Interviewer: What is the target?

Designer: A DUF1905 domain-containing protein from Nocardioides, or possibly one domain of it.

Interviewer: And the site?

Designer: A surface made mostly of strands and loops, with aromatic, polar and charged side chains.

Interviewer: The target sequence is: MESAAAGGEPDGGGTWEFEAEPWPYETGSWVFVTLPEDVDEEVRLLSGPRRGFGSVRVEVSCGSSTWSTSVFPSADGFVLPLKAAVRRAELLEVGSPARFTLRLL

The starting design, an 84-residue minibinder, is: GEEDEDELTEDEEILFDVALLLRKYENGDREEAIKMYKENYSEEDQKKFKKVVRKMLKGGKYSDLEEVFPGALEILEELLEELE

Modelled complex:
């Protein structure tokens, strides 16, 4: 309880705000953000049932958009895919940090 | 909406799971990979998983997997036989 709350308290039982830069997945059309290390660790500790091979269902907000999706494990931590509709609506661009709110479902 | 454009489609979510499964399977933990698949997927989700894998084997638009994981299609064939 104590260490995770220093600077920002979890809201609503597993909610985090963070800033991250979208990055493209190799030569494919997918764009992701990587959860910061502290958020990634707390998601691992607090998440409920996993789907598939370790994905976690989340609700994400960015700007005026709120949607449900999954975050997926990777070598660098959980990654959050950003579909083209959200990127267009919120003007998300590769290399430009954006602010996200993530809530465990 | 009926098809939420902001959410991953079922096929897209399964694509990422296939990649994770293949890494586990190739690392020599085949029995554990199959166990995780059966434990983590409902019967409905298993059907959807196999459908996506079959689309990959037919050379659909998921060919990006071969760039990330060379030899993935051959391993997928072995995997699908074990899941059947």
């Amino acid at each position: 309880m104590e260490s995770a709350a220093a600077g920002g308290e979890p809201d609503g039982g597993g909610t985090w705000e963070f800033e991250a830069e979208p990055w493209p997945y190799e030569t494919g059309s997918w764009v992701f953000v990587t959860l910061p290390e502290d958020v990634d660790e707390e998601v691992r500790l607090l998440s409920g049932p996993r789907r598939g091979f370790g994905s976690v269902r989340v609700e994400v907000s960015c700007g005026s958009s709120t949607w449900s999706t999954s975050v997926f494990p990777s070598a660098d931590g959980f990654v959050l895919p950003l579909k083209a509709a959200v990127r267009r609506a919120e003007l998300l661009e590769v290399g430009s940090p954006a602010r996200f709110t993530l809530r465990l479902l | 909406g009926e098809e939420d454009e902001d959410e991953l489609t079922e096929d897209e979510e399964i694509l990422f799971d296939v990649a994770l499964l293949l890494r586990k399977y190739e690392n020599g933990d085949r029995e554990e990979a199959i166990k995780m698949y059966k434990e983590n997927y409902s019967e409905e989700d298993q059907k959807k998983f196999k459908k996506v894998v079959r689309k990959m084997l037919k050379g659909g638009k998921y060919s990006d997997l071969e760039e990330v994981f060379p030899g993935a299609l051959e391993i997928l064939e072995e995997l699908l036989e074990e899941l059947e």

How do they fit together?

Designer: The model cannot place this binder with confidence. Every structure and outcome here is a computed prediction, plausible but never measured.

Interviewer: In the first round, which better describes p.Leu8Met/p.Glu12Arg: a stronger binder or a weaker one?

Designer: A weaker one, by prediction. Neither version has a reliable pose, so contacts cannot explain why. The starting sequence remains the working design.

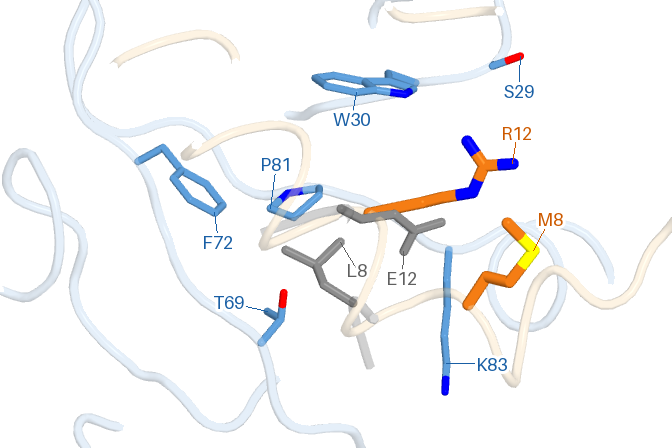
The p.Leu8Met/p.Glu12Arg replacements near target Trp30, Phe72 and Lys83, with old side chains gray, new ones orange and target residues blue. In every panel, a dashed line is a polar contact in that particular model; the text counts only contacts that most of the models share.

Interviewer: Is p.Glu5Pro/p.Phe16Val likely to hurt the interaction?

Designer: No, it is predicted to help greatly, and both are carried forward. A confident pose appears, with Val16, in the binder's first helix, against target Phe32 and Phe72. Loop residue Pro5 only grazes target Lys83 and Ala85. Valine may fit where phenylalanine is too bulky, but neither replacement can take sole credit.

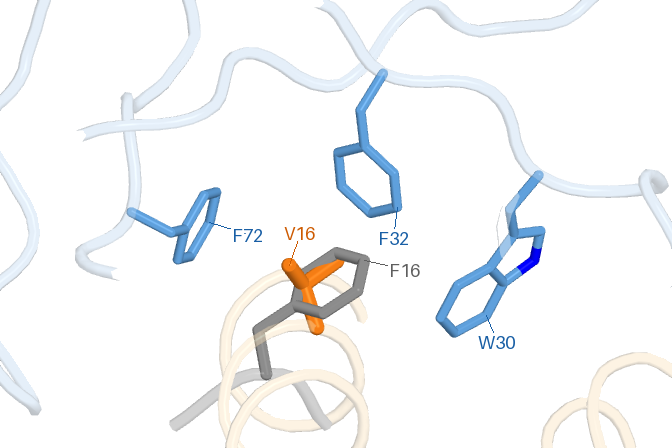
The p.Phe16Val replacement with target Trp30, Phe32 and Phe72.

Interviewer: Tell me what p.Val68Glu does to affinity.

Designer: It lowers predicted affinity. Val68, in the binder's fourth helix, rests on target Tyr25 and Trp30 while its backbone hydrogen-bonds to target Thr27. Glutamate bonds to target Thr27 and Ser29 but gives up the aromatic packing, probably a poor trade.

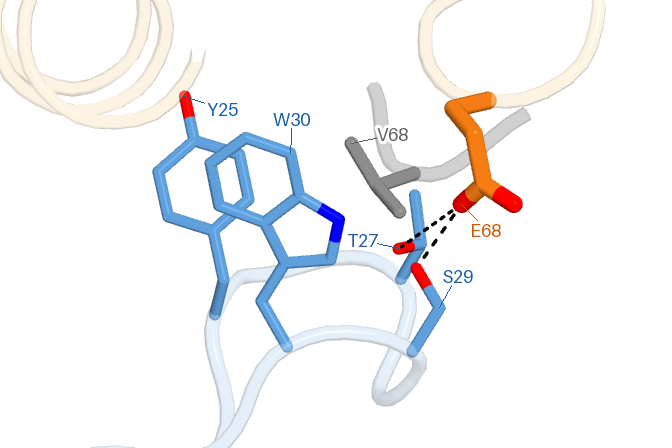
The p.Val68Glu replacement with target Tyr25, Thr27, Ser29 and Trp30.

Interviewer: Can I order p.Val16Asn without worrying about losing binding?

Designer: No, predicted binding drops sharply, and the pose becomes uncertain. Asparagine is near valine in size, but polar. With phenylalanine also giving no clear pose, the spot by target Phe32 and Phe72 seems to want something both compact and nonpolar.

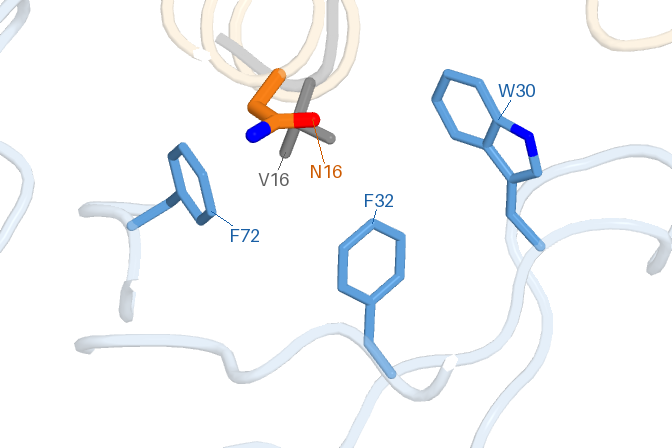
The p.Val16Asn variant laid onto the earlier pose, with target Trp30, Phe32 and Phe72.

Interviewer: In the model, does p.Glu13Asp tighten or loosen the complex?

Designer: It loosens the modelled complex greatly, leaving no dependable pose. From the binder's first helix, Glu13 hydrogen-bonds to target Ser70 and lies against target Phe72. Aspartate keeps the charge but is one carbon shorter, so reach may matter.

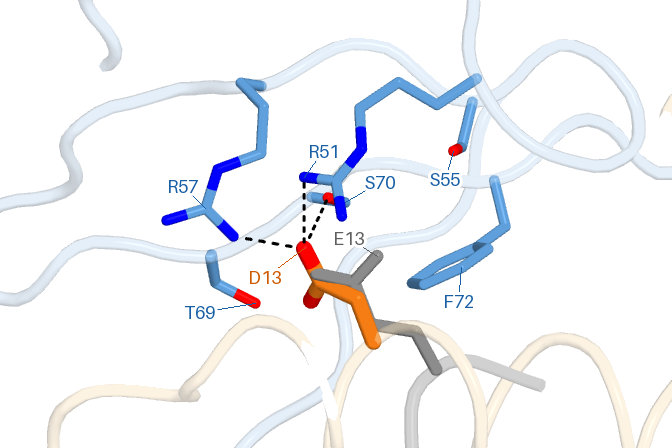
The p.Glu13Asp replacement with target Arg51, Ser55, Ser70 and Phe72.

Interviewer: Any binding penalty from p.Ala19Gly?

Designer: Yes, a large predicted penalty, with no settled pose. Binder Ala19 nestles against target Tyr25 and Trp30, and its backbone hydrogen-bonds to that tyrosine. Glycine removes the methyl group and tends to destabilize helices; either could be responsible.

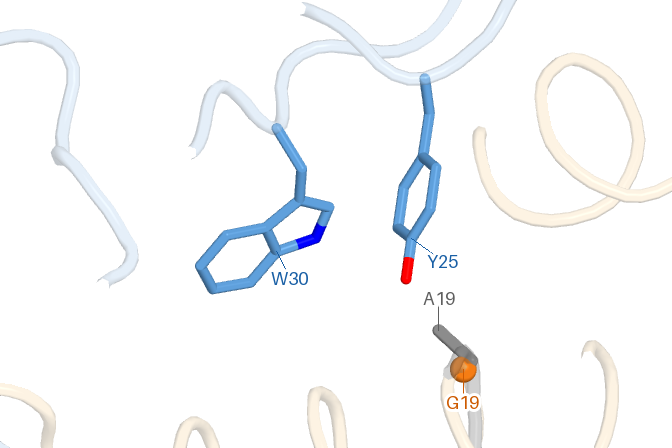
The p.Ala19Gly replacement with target Tyr25 and Trp30.

Interviewer: Is p.Glu12Tyr/p.Glu13Arg stronger or weaker than the working design?

Designer: Much weaker, the model says, and it can no longer place the binder. The pair removes binder Glu12's salt bridge with target Lys83 and reverses the charge at position 13, which faces target Ser70 and Phe72. Their effects cannot be separated.

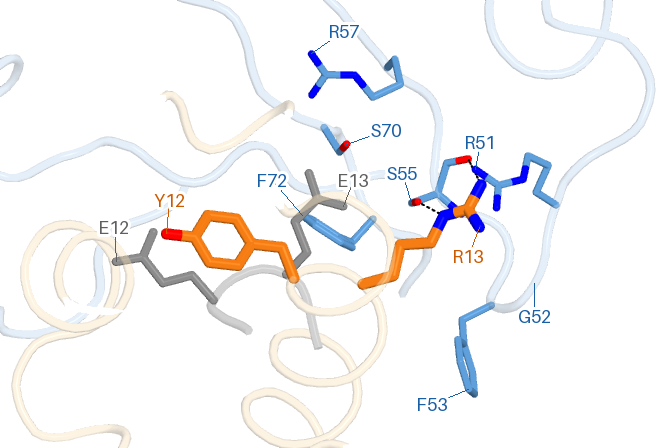
The p.Glu12Tyr/p.Glu13Arg replacements with target Arg51, Arg57, Ser70 and Phe72.

Interviewer: Could you let me know whether p.Pro70Leu is likely to hurt?

Designer: Yes, it likely does. Pro70, in a binder loop, leans on target Thr27, whereas leucine finds no lasting contact. Binder Asn27 also loses its hydrogen bond to target Glu26, and the binder's own Glu26 comes close to that like charge. Proline's rigidity may hold this edge in place.

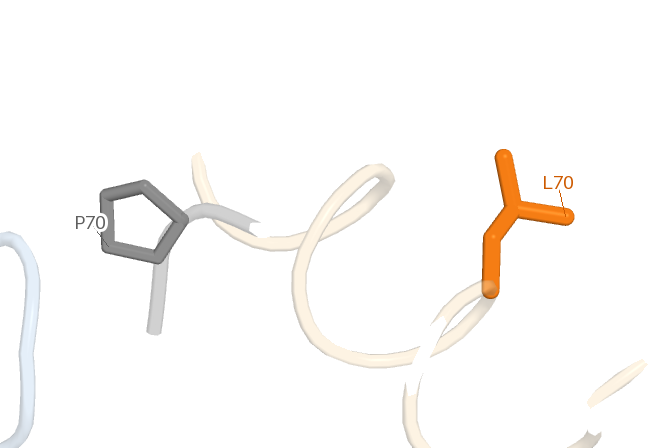
The p.Pro70Leu replacement, with the old binder laid onto the new pose and no target residue close enough to draw.

Interviewer: What does p.Glu13Val do to affinity?

Designer: It lowers predicted affinity steeply, and no clear pose remains. Valine cannot make the side-chain hydrogen bond to target Ser70. Taken with aspartate and, less cleanly, arginine, this suggests the position needs both glutamate's length and its acidic tip.

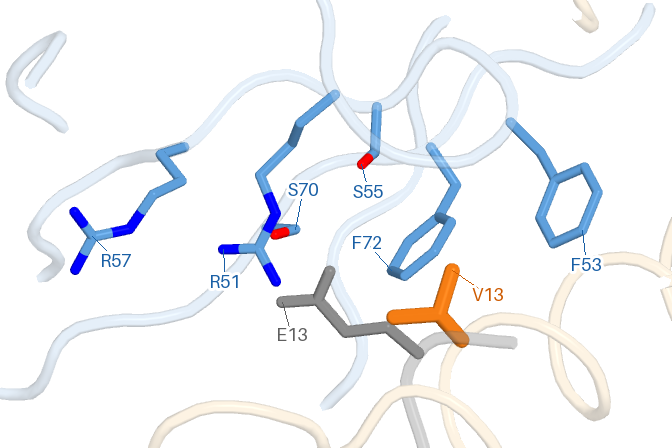
The p.Glu13Val replacement with target Arg51, Ser55, Ser70 and Phe72.

Interviewer: Can I order p.Met36Phe without losing binding?

Designer: Yes, predicted binding improves, and it joins the working design. Met36, in the binder's second helix, has no consistent target contact. Phenylalanine lies against target Pro73, Ser74 and Ala75, plausibly because a flat, rigid ring covers that stretch well. Binder Lys24 gains a salt bridge with target Asp76, although binder Glu32 nears the same acid and binder Glu12 loses its bridge.

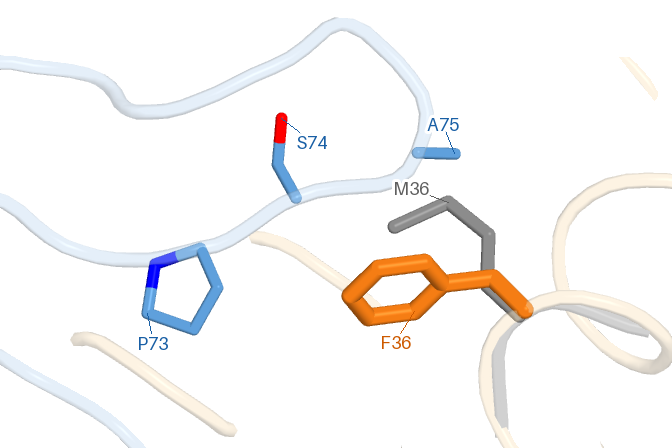
The p.Met36Phe replacement with target Pro73, Ser74 and Ala75, the old binder laid onto the new pose.

Interviewer: Does p.Glu10Gln/p.Ile14Leu tighten or loosen the modelled complex?

Designer: Neither; it is about the same, so the pair is not kept. In the binder's first helix, Glu10 only brushes target Arg51, so glutamine has little to lose. Leucine meets target Phe53 as isoleucine does.

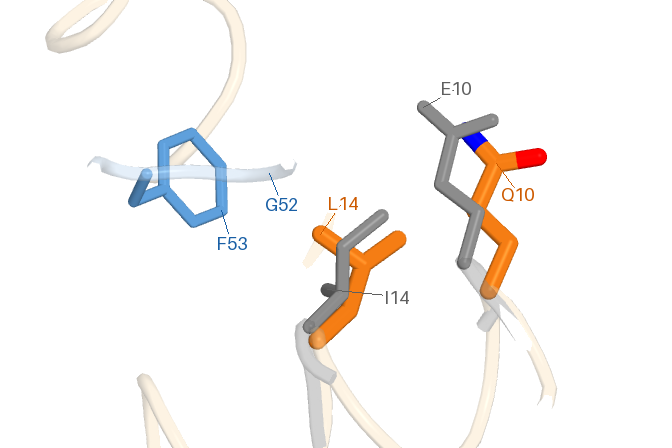
The p.Glu10Gln/p.Ile14Leu replacements with target Gly52 and Phe53.

Interviewer: Any penalty from p.Asp6Phe?

Designer: None predicted, and no real bonus, so aspartate stays. In the binder's opening loop, Asp6 skims target Lys83, while phenylalanine reaches target Trp67, Ala85 and Val86. Binder Ile14 comes off target Phe53, however, so gains and losses may cancel.

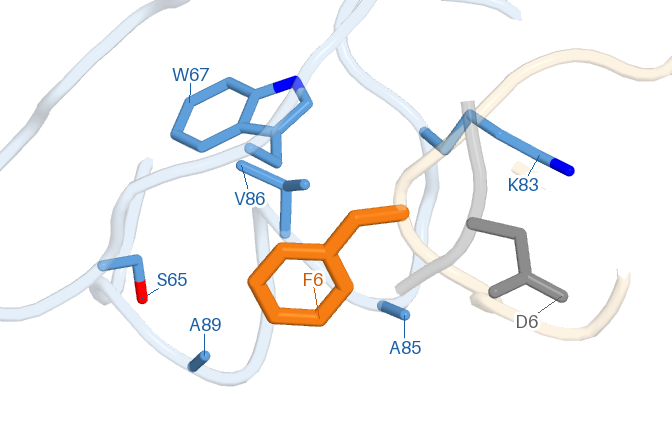
The p.Asp6Phe replacement with target Trp67, Lys83, Ala85 and Val86, the old binder laid onto the new pose.

Interviewer: Which describes p.Asp45Tyr/p.Phe69Tyr, stronger or weaker?

Designer: Far weaker, by prediction. Tyr45, in the binder's third helix, still touches target Phe53 and adds target Gly52. Loop residue Tyr69 keeps phenylalanine's partners, target Tyr25 and Glu26. Yet binder Asp17 and Phe49 both lose target Phe53. Crowding there is possible, but neither replacement is isolated.

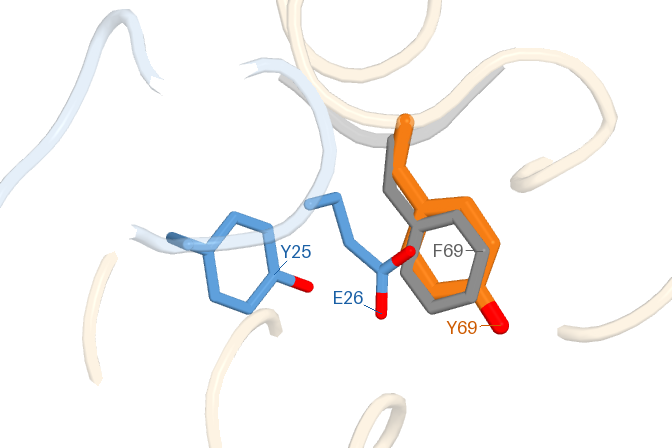
The p.Phe69Tyr replacement with target Tyr25 and Glu26.

Interviewer: Is p.Asp4Leu likely to hurt the interaction?

Designer: No, it is expected to help, and it enters the working design. Binder Asp4 lies against target Trp67, whereas leucine settles on target Trp30, a suitable ring for a greasy side chain. The opening loop appears to find a new anchorage: binder Glu2 gains a backbone hydrogen bond to Trp30 and binder Glu3 a salt bridge with target Arg87, though binder Glu7 loses its bridge to target Arg57.

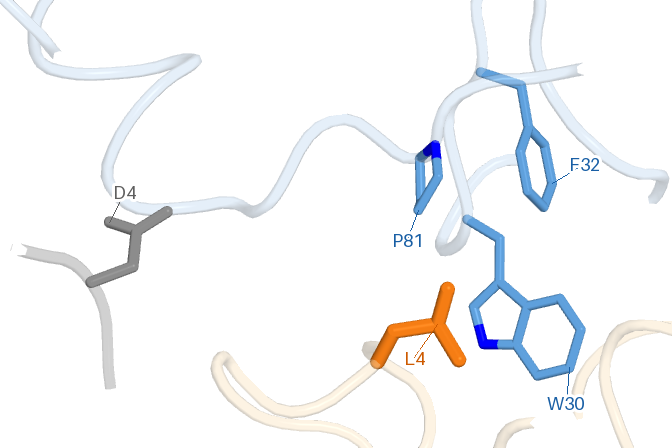
The p.Asp4Leu replacement with target Trp30, Phe32 and Pro81, the old binder laid onto the new pose.

Interviewer: Tell me what p.Ser42Thr does to affinity.

Designer: It leaves predicted affinity essentially unchanged. Neither residue in this binder loop keeps contact with the target, so serine stays.

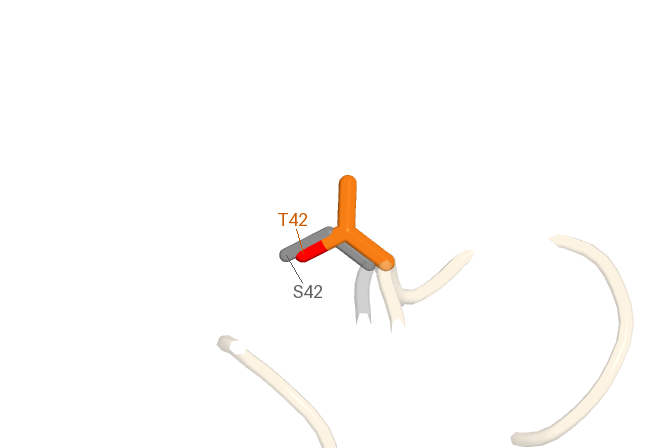
The p.Ser42Thr replacement, with no target residue close enough to draw.

Interviewer: With Leu4 in place, can I order p.Asp6Phe without losing binding?

Designer: No, predicted binding drops. Phenylalanine again trades target Lys83 for Trp67, Ala85 and Val86. This time binder Glu2 and Glu3 lose their new bonds, and binder Glu13 loses one to target Ser55. Leu4 and Phe6 may favor competing loop arrangements, which would explain why a previously neutral replacement now costs something.

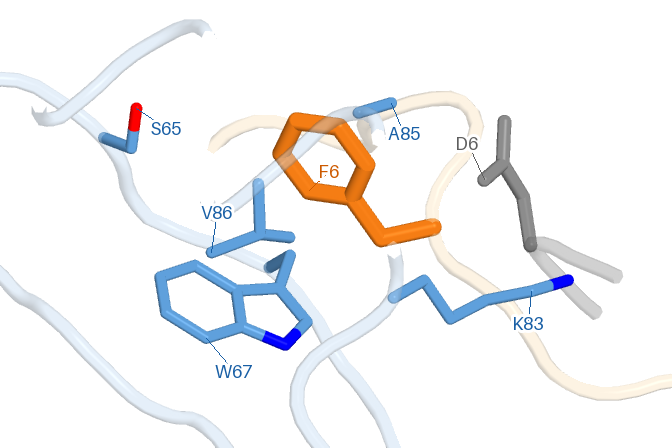
The p.Asp6Phe replacement with target Trp67, Lys83, Ala85 and Val86.

Interviewer: In the model, does p.Asp6Phe/p.Gly71Pro tighten or loosen the complex?

Designer: It loosens the modelled complex greatly, and the pose shifts. Phe6 finds much the same patch, but binder Leu4 leaves target Trp30, and binder Glu2 and Glu3 again lose their bonds. Neither residue at binder loop position 71 holds a target contact. Since this fares worse than Phe6 alone, proline probably adds harm, perhaps by restricting the backbone.

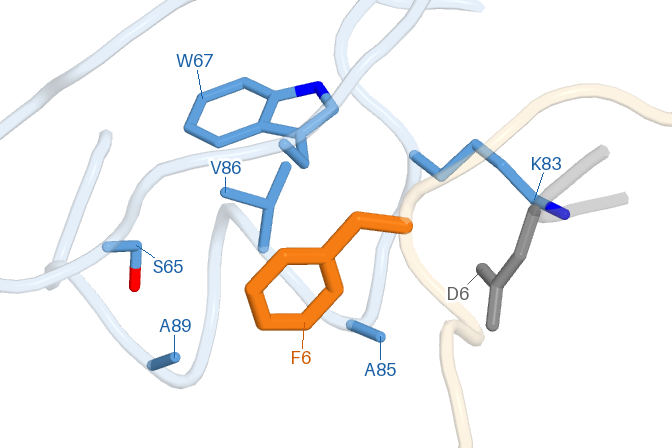
The p.Asp6Phe replacement with target Ser65, Trp67, Ala85 and Val86.

Interviewer: Any binding penalty from p.Asp17Ala?

Designer: Yes, a predicted penalty. Asp17, in the binder's first helix, touches target Phe53 and hydrogen-bonds to its backbone. Alanine keeps only the packing. Binder Asp45 takes over the bond, but binder Glu13 loses its bonds to target Ser55 and Ser70, so Asp17 may help align the helix.

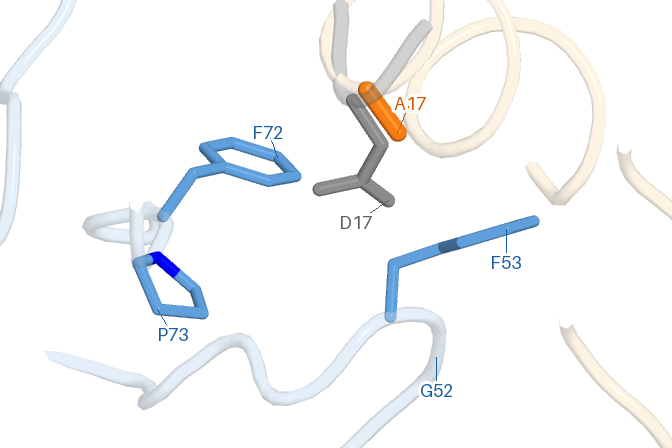
The p.Asp17Ala replacement with target Gly52, Phe53 and Phe72.

Interviewer: Which design comes out best overall?

Designer: The one carrying p.Asp4Leu/p.Glu5Pro/p.Phe16Val/p.Met36Phe. It is predicted to bind far better than the start, with a confident interface.

Its sequence is: GEELPDELTEDEEILVDVALLLRKYENGDREEAIKFYKENYSEEDQKKFKKVVRKMLKGGKYSDLEEVFPGALEILEELLEELE

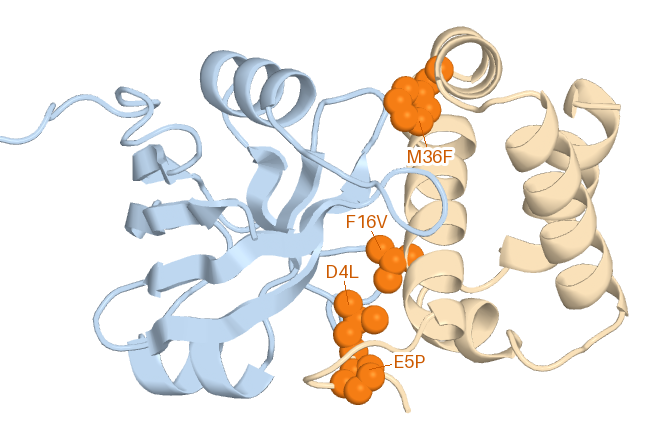
The whole final complex, with the target pale blue, the binder pale orange and side chains that differ from the start as orange spheres.

Interviewer: So what does this target want from a binder?

Designer: The predictions favor a helix presenting compact nonpolar side chains to the target's aromatics: Val16 against Phe32 and Phe72, and Ala19 against Tyr25 and Trp30. That helix also needs precise polar contacts, with Glu13 reaching target Arg51, Ser55 and Ser70, and Asp17 bonding to target Phe53's backbone.

Around it, they favor binder Leu4 on target Trp30, an aromatic ring at binder position 36 on target Pro73 through Ala75, and binder Val68 and Pro70 by target Thr27.

On the binder, they argue against shortening Glu13 or removing its acid, polarity or bulk at 16, glycine at 19, glutamate at 68, and Phe6 alongside Leu4. New contacts can cost established ones, so each replacement has to be judged across the whole modelled interface.